# Side-chain swaps in a nanobody against ribosome hibernation promoting factor

Target, ribosome hibernation promoting factor from a Verrucomicrobiales bacterium: MKLVLSTHKVTLSSALKSHVRHCIEKLDHQETHALKAFVNLERDHTGGSDRKYACTMKIALPGQNVVARDSESDLYAAIDLVTKKIQSQLRKRHNKFKAKNHKQAATAKRALRTMAA

Starting nanobody (VHH, 126 residues): QVQLVESGGGLVQAGGSLRLSCAASGNINDISIMGWYRQTPGSQRELVATIFGIGYGGAGNTNYVDSVKGRFTISGDNAKNTVYLQMSSLKPEDTAVYYCNLRQFDVETPERYDYWGQGTQVTVSS

This is the structural model for those sequences.
């Protein structure tokens, strides 16, 4: 999965880059059809000290993209929260796909029984 | 380019209510953040409220400055690319020019863009 990482008022250290890449690798293993990841990291004091850092993440997928944003007092915590939100959305998307496939298989099974009769 | 058009400002008595609207047009993507800021003469613009993810349930990722929590509600209408600020229990301290903001990230380059409306005056009389 290709990563575009941007920052605003945040120093992009090698440790920070590695943490973001690790989070993206987890998402890549969870969703093999992901094309691109966009991550923005911001420092913004206007929301108070408990929301000092914000992470915005987009995962480009065939069809509808998955997006999330959150803020925390700690930048790594903001990244982790947004990653969890993306993982939850990917699980919901996968479960919806599984339910559709089960429904389609049940319909095909009924059709085959009708034809055999 | 993005254009923002605010409406709904005016004069209202303390304890009253007012609803601001901001219609966005132009090239808007799915990772945009919309919000309201306000400014009094001689001060910097301050955040009032933001909303992220209007097309993904609309209400899930709102943020408010503490002084307006419980009194103001930000909401969105994705079909109209419009956000609203419902202001209730208004106080003279809420008197300011209210600006709509759209913050948009470019997914191909590490660029961030901020777009602003022209502002709408809200005046709360005692």
């Amino acid at each position: 999965m290709k990563l575009v990482l941007s920052t605003h008022k945040v120093t992009l250290s090698s440790a920070l880059k590695s943490h973001v890449r690790h989070c993206i690798e987890k998402l890549d293993h969870q969703e093999t059809h992901a094309l691109k990841a966009f991550v923005n990291l911001e420092r913004d004091h206007t929301g108070g000290s408990d929301r000092k850092y914000a992470c915005t993440m987009k995962i480009a997928l065939p069809g509808q993209n998955v997006v999330a944003r959150d803020s925390e007092s700690d930048l790594y915590a903001a990244i982790d929260l947004v990653t969890k939100k993306i993982q939850s959305q990917l699980r919901k998307r996968h479960n919806k796909f599984k339910a559709k496939n089960h429904k389609q298989a049940a319909t095909a099974k009924r059709a085959l029984r009708t034809m055999a009769a | 380019q993005v254009q923002l058009v605010e409406s709904g400002g005016g004069l209202v008595q303390a304890g009253g209510s007012l609803r601001l609207s901001c219609a966005a047009s132009g090239n808007i993507n799915d990772i945009s953040i919309m919000g309201w800021y306000r400014q009094t003469p001689g001060s910097q613009r301050e955040l009032v409220a933001t909303i992220f993810g209007i097309g993904y349930g609309g209400a899930g990722n709102t943020n408010y400055v503490d002084s307006v929590k419980g009194r103001f509600t930000i909401s969105g209408d994705n079909a109209k690319n419009t956000v609203y600020l419902q202001m209730s229990s208004l106080k003279p301290e809420d008197t300011a020019v209210y600006y709509c903001n759209l913050r948009q990230f470019d997914v191909e380059t590490p660029e961030r863009y901020d777009y602003w409306g022209q502002g709408t005056q809200v005046t709360v009389s005692s």

The site lay mainly on the target's β-strands, where F38, T56 and V67 offered a packing surface among charged residues such as K36, E42, K58 and R69. All three CDRs met these strands, and the nanobody framework reached the target loop containing T46. Numbering is sequential along each chain and follows no antibody scheme.

Structures and effects on binding were predicted by a model, so they are plausible estimates rather than measurements.

## Y56Q and V107E

Swapping Y56Q in CDR2 and V107E in CDR3 increased predicted affinity over the starting nanobody. Y56 had rested against target Q64 and V67 and hydrogen-bonded to the N65 backbone, whereas glutamine kept only the V67 contact. Binder D30 also lost its hydrogen bond to target N65. E107 preserved valine's packing against target K58 and added a salt bridge to it. That charge pairing may have outweighed the losses, although neither swap was tested alone. This design became the current lead.

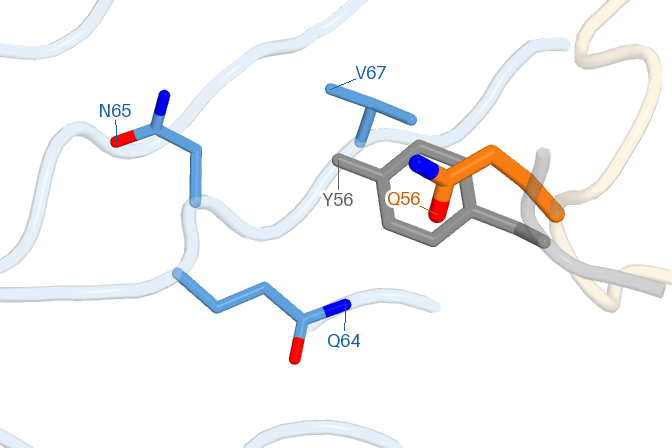
Y56Q beside target Q64, N65 and V67, with the old side chain gray, the new one orange and target residues blue. These views use one predicted model apiece and draw its polar contacts as dashes; only those that persist from model to model count as bonds in the text.

## D106Y and R112N

Predicted affinity was lower with the CDR3 swaps D106Y and R112N, and they were dropped. Residue 106 only grazed target F38 in either form. R112 had packed against and hydrogen-bonded to target H8 while forming a salt bridge with E42. The shorter, neutral asparagine offered just a hydrogen bond to E42. Nearby contacts also shifted, but the loss of arginine's reach and charge is the likeliest explanation.

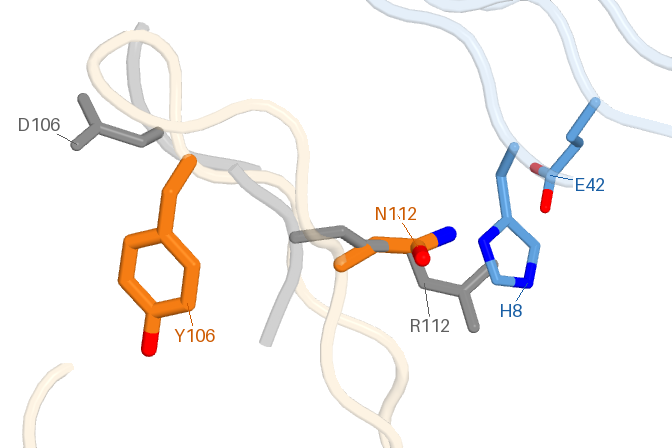
R112N and D106Y, with target H8 and E42.

## F52Y and F105P

F52Y in CDR2 and F105P in CDR3 decreased predicted affinity sharply. F52 had lain against target T56, V67, A68 and R69, and F105 against F38, N40, E42 and T56. The nanobody now docked differently, with Y52 among target D74, Y76, A77 and D80, and P105 on L81 and K84. Adding a hydroxyl to one packed ring and replacing the other with backbone-constraining proline plausibly spoiled the original fit. The current lead stood.

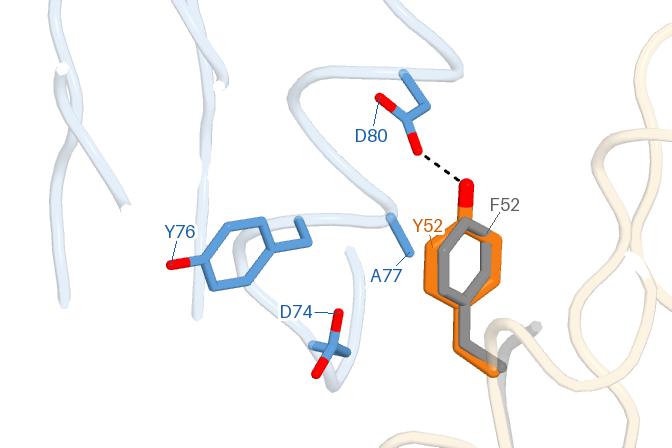
F52Y near target D74, Y76, A77 and D80, with the old binder laid onto the new pose.

## I33L and F105W

The design carrying I33L in CDR1 and F105W in CDR3 had higher predicted affinity and became the current lead. Leucine touched target R69 as isoleucine had. Tryptophan kept the packing against target F38, N40 and T56, gave up that against E42, and hydrogen-bonded to N40, which a phenylalanine side chain cannot do. Binder R103 also gained a salt bridge to target D44. A large ring with a donor seems suited to this partly polar patch, though the leucine may have contributed.

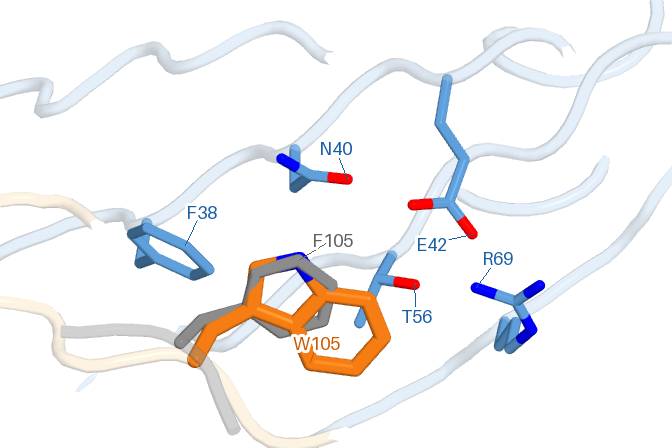
F105W among target F38, N40, E42, T56 and R69.

## D30Q and F52M

Predicted affinity decreased with D30Q in CDR1 and F52M in CDR2, so neither was kept. Glutamine hydrogen-bonded to target K58 and N65 but lacked aspartate's salt bridge and packing with K58. Methionine still reached target T56, V67 and R69 but missed A68, and binder I31 and Q56 came away from V67. The missing charge, looser packing without the flat ring, or both could account for the result.

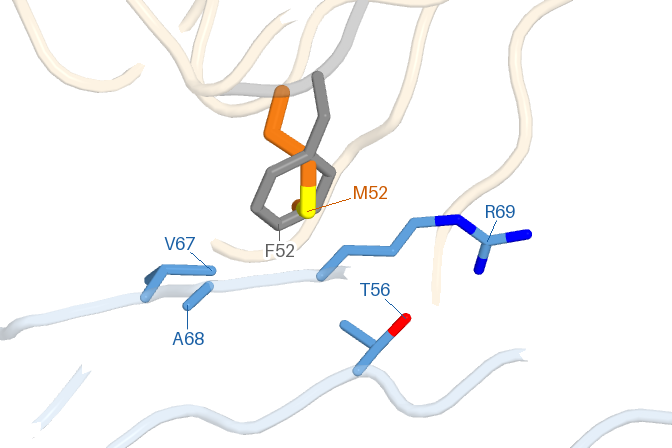
F52M with target T56, V67, A68 and R69.

## W105I and E107L

Two aliphatic swaps in CDR3, W105I and E107L, gave lower predicted affinity than the current lead and were set aside. Isoleucine touched only target N40, losing tryptophan's hydrogen bond there and its contacts with F38 and T56. L107 lay against target F38 and K58, as glutamate did in the current lead, but could form no salt bridge. Isoleucine was probably too small for its patch, and the lost charge may have added to the cost.

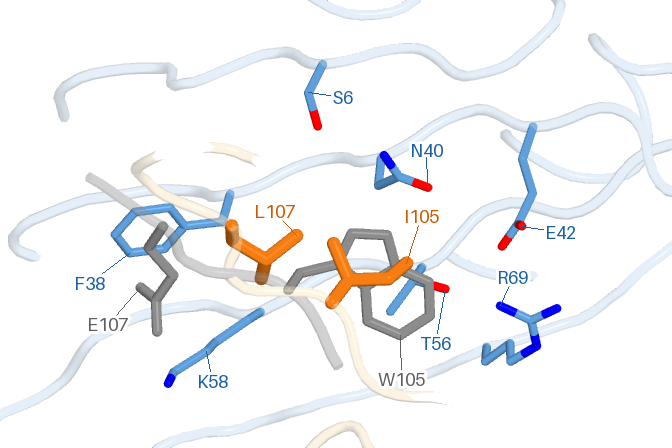
E107L and W105I amid target S6, F38, N40, E42, T56, K58 and R69.

## F52L and R103Y

When F52L was paired with R103Y in CDR3, predicted affinity decreased, leaving the current lead in place. Leucine reached the same target residues as phenylalanine. Tyrosine packed against and hydrogen-bonded to target E42, replacing arginine's salt bridges to E42 and D44. A bulky neutral ring may suit this acidic spot poorly, although its effect was not separated from that of F52L.

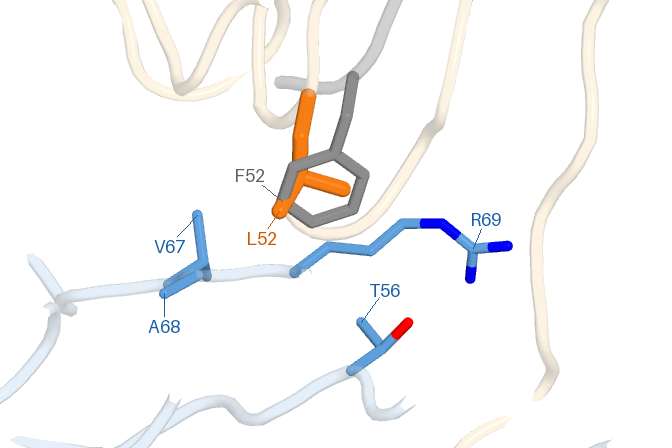
F52L beside target T56, V67, A68 and R69.

## F52L and E107Y

Combining F52L with E107Y left predicted affinity about the same. L52 contacted target T56, V67 and A68 but not R69. Y107 gave up target K58 and lay against K36 and F38, while binder Y64 and D66 gained polar contacts with target R51. These gains may have offset the losses. Neither the ring at 52 nor the salt bridge from 107 appeared indispensable, but the swaps were not carried forward.

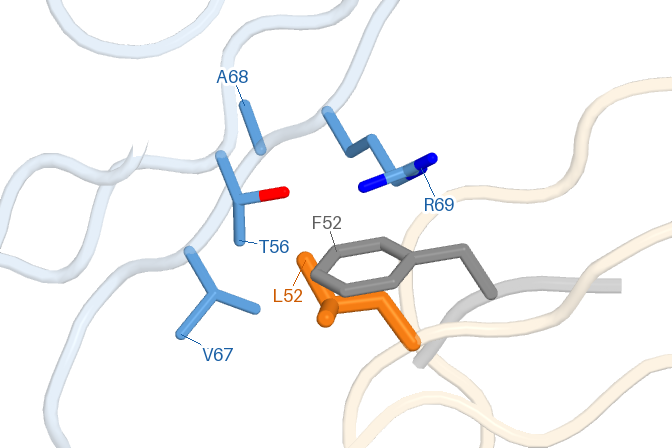
F52L in this design, with target T56, V67, A68 and R69.

## E107P and P110D

Predicted affinity was far lower after the CDR3 swaps E107P and P110D, which were discarded. In the current lead, E107 engaged target F38 and K58, and P110 sat against V4 and S6. The variant could not be placed reliably, so its contacts offer no explanation. Moving a proline within the loop may have distorted it, and aspartate would be an awkward neighbor for the target's nonpolar V4.

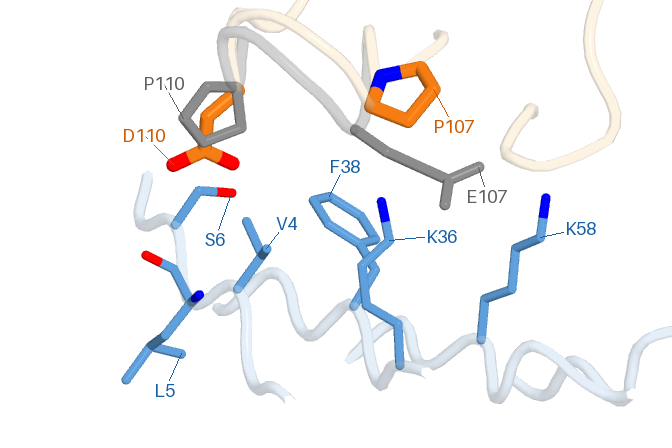
E107P and P110D, with the variant laid onto the earlier design's pose near target V4, L5, S6, K36, F38 and K58.

## D30V and P110Y

D30V with P110Y produced a large decrease in predicted affinity, and the current lead was retained. The nanobody adopted another pose, in which V30 had no consistent partner and Y110 met target K84 and K85 instead of V4 and S6. Removing D30's pairing with target K58, or adding bulk at 110, may have disfavored the original arrangement.

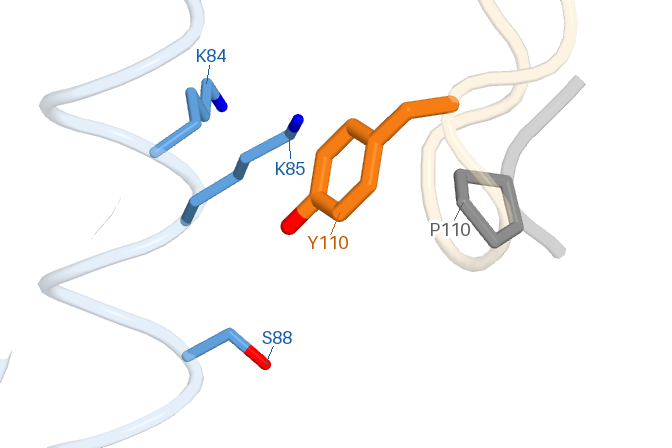
P110Y near target K84, K85 and S88, with the old binder superimposed on the new pose.

## D30N and L33S

The CDR1 swaps D30N and L33S gave much lower predicted affinity and were not adopted. No dependable pose emerged, so only the old contacts suggest a cause. Asparagine resembles aspartate in shape but lacks the charge that paired with target K58. Serine offers little of the nonpolar surface that leucine had laid against target R69.

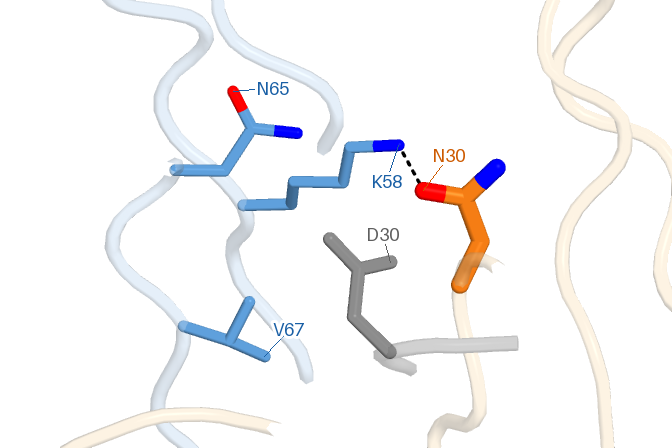
D30N with target K58, N65 and V67.

## I54L and P110G

With I54L in CDR2 and P110G in CDR3, predicted affinity increased, making this design the current lead. Residue 54 had no stable target contact before or after. Glycine exchanged proline's packing against target V4 and S6 for a backbone hydrogen bond to S6, perhaps helped by its flexibility and free amide NH.

Elsewhere, binder L33 and T50 settled against target T46, with T50 hydrogen-bonding to its backbone. Binder D30 and N63 lost hydrogen bonds to target N65 and R51, respectively, and binder Q56 left target V67. The gain cannot be assigned to either swap alone.

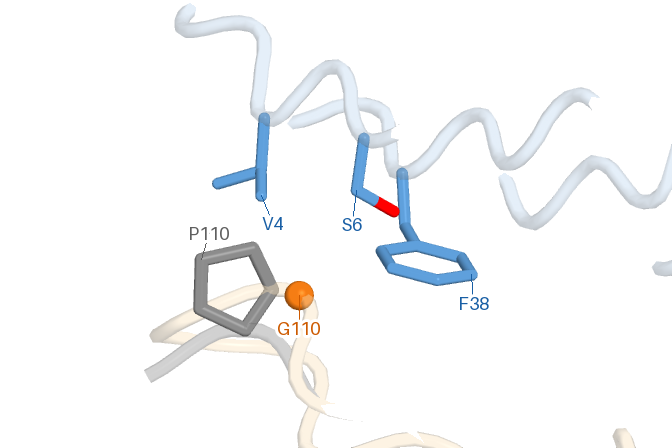
P110G beside target V4, S6 and F38.

## G55N and E108D

Predicted affinity was essentially unchanged by G55N in CDR2 and E108D in CDR3. Neither glycine nor asparagine at 55 held a lasting target contact, and the shorter acid at 108 still formed the salt bridge to target K36. Charge seemed to matter more than length there. The current lead stayed as it was.

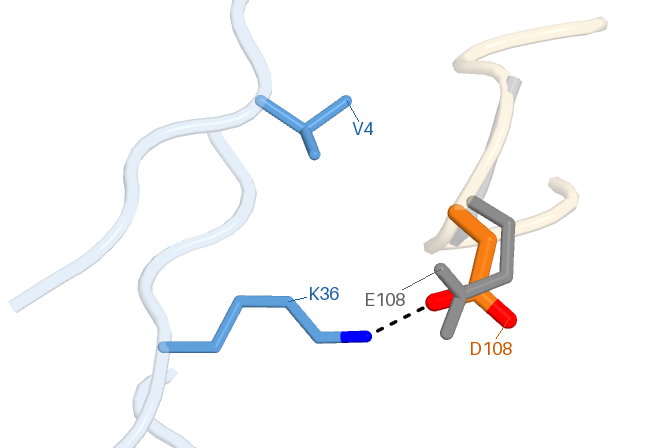
E108D with target V4 and K36.

## R103V and E108D

A design with R103V and E108D roughly matched the current lead in predicted affinity and did not replace it. D108 again paired with target K36. Valine lost arginine's salt bridges to target E42 and D44, and binder L33 and T50 withdrew from target T46. However, R103 had also sat near the target's positive R69, so relief of that repulsion may have balanced the losses. This suggests that the earlier decrease with R103Y involved more than lost charge.

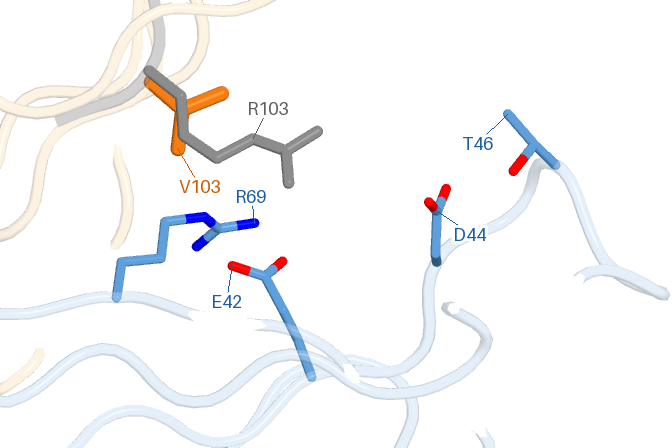
R103V near target E42, D44, T46 and R69.

## L33F and G110P

L33F, together with the reversion G110P, decreased predicted affinity greatly, and both were rejected. Phenylalanine kept target R69 but lost T46, as did binder T50, while binder I31 left target V67. Proline touched target S6 without the backbone hydrogen bond. Because earlier leads had accommodated P110, the size of the drop may reflect a poorly fitting ring at 33, though that swap was not isolated.

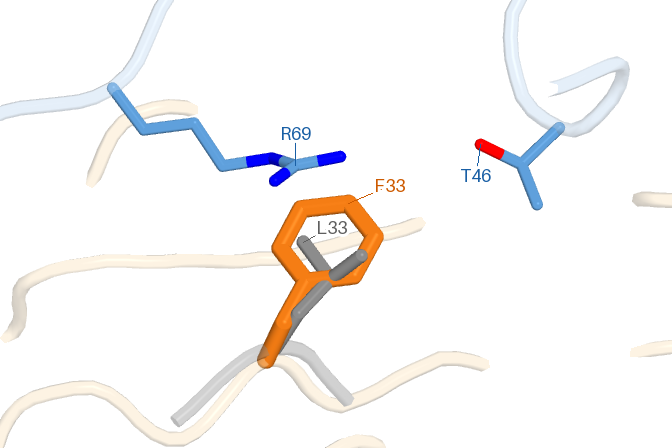
L33F with target T46 and R69.

## Y56Q, V107E, I33L, F105W, I54L and P110G together

The best design carried these six swaps. Its predicted affinity was far higher than that of the starting nanobody, and its interface was modelled with confidence.

Final sequence: QVQLVESGGGLVQAGGSLRLSCAASGNINDISLMGWYRQTPGSQRELVATIFGLGQGGAGNTNYVDSVKGRFTISGDNAKNTVYLQMSSLKPEDTAVYYCNLRQWDEETGERYDYWGQGTQVTVSS

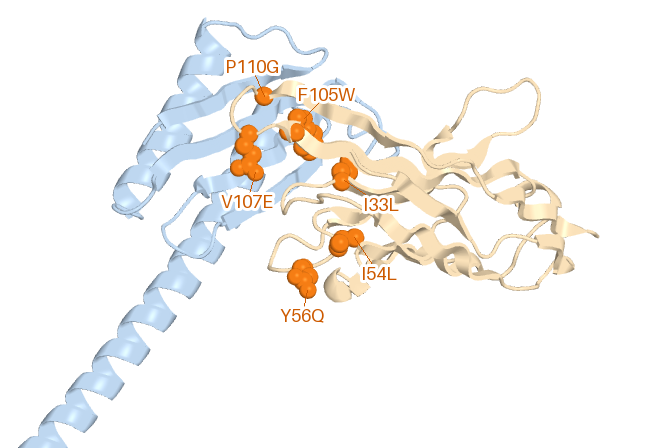
The whole final complex, with the target pale blue, the binder pale orange and side chains that differ from the start as orange spheres.

The predictions favored a nonpolar core, with binder I31 and F52 over target T56 and V67, and a large aromatic at 105, preferably tryptophan, against target F38 and N40. Around it they favored complementary charges: an acid at 30 for target K58, either acid at 108 for K36, and arginine at 112 for E42 and H8. The best design also had a medium aliphatic side chain at 33, against target T46 and R69, and glycine at 110, whose backbone bonded to target S6. Leucine at 52, valine at 103 and tyrosine at 107 were tolerated in particular pairings.

The predictions disfavored designs that neutralized binder D30 or R112, removed the aromatic ring at 105, put proline at 107, placed serine or phenylalanine at 33, or introduced aspartate or tyrosine at 110. Designs with tyrosine at 52 or 103, or methionine at 52, also fared worse. Because the swaps came in pairs, each single-position preference remains an inference.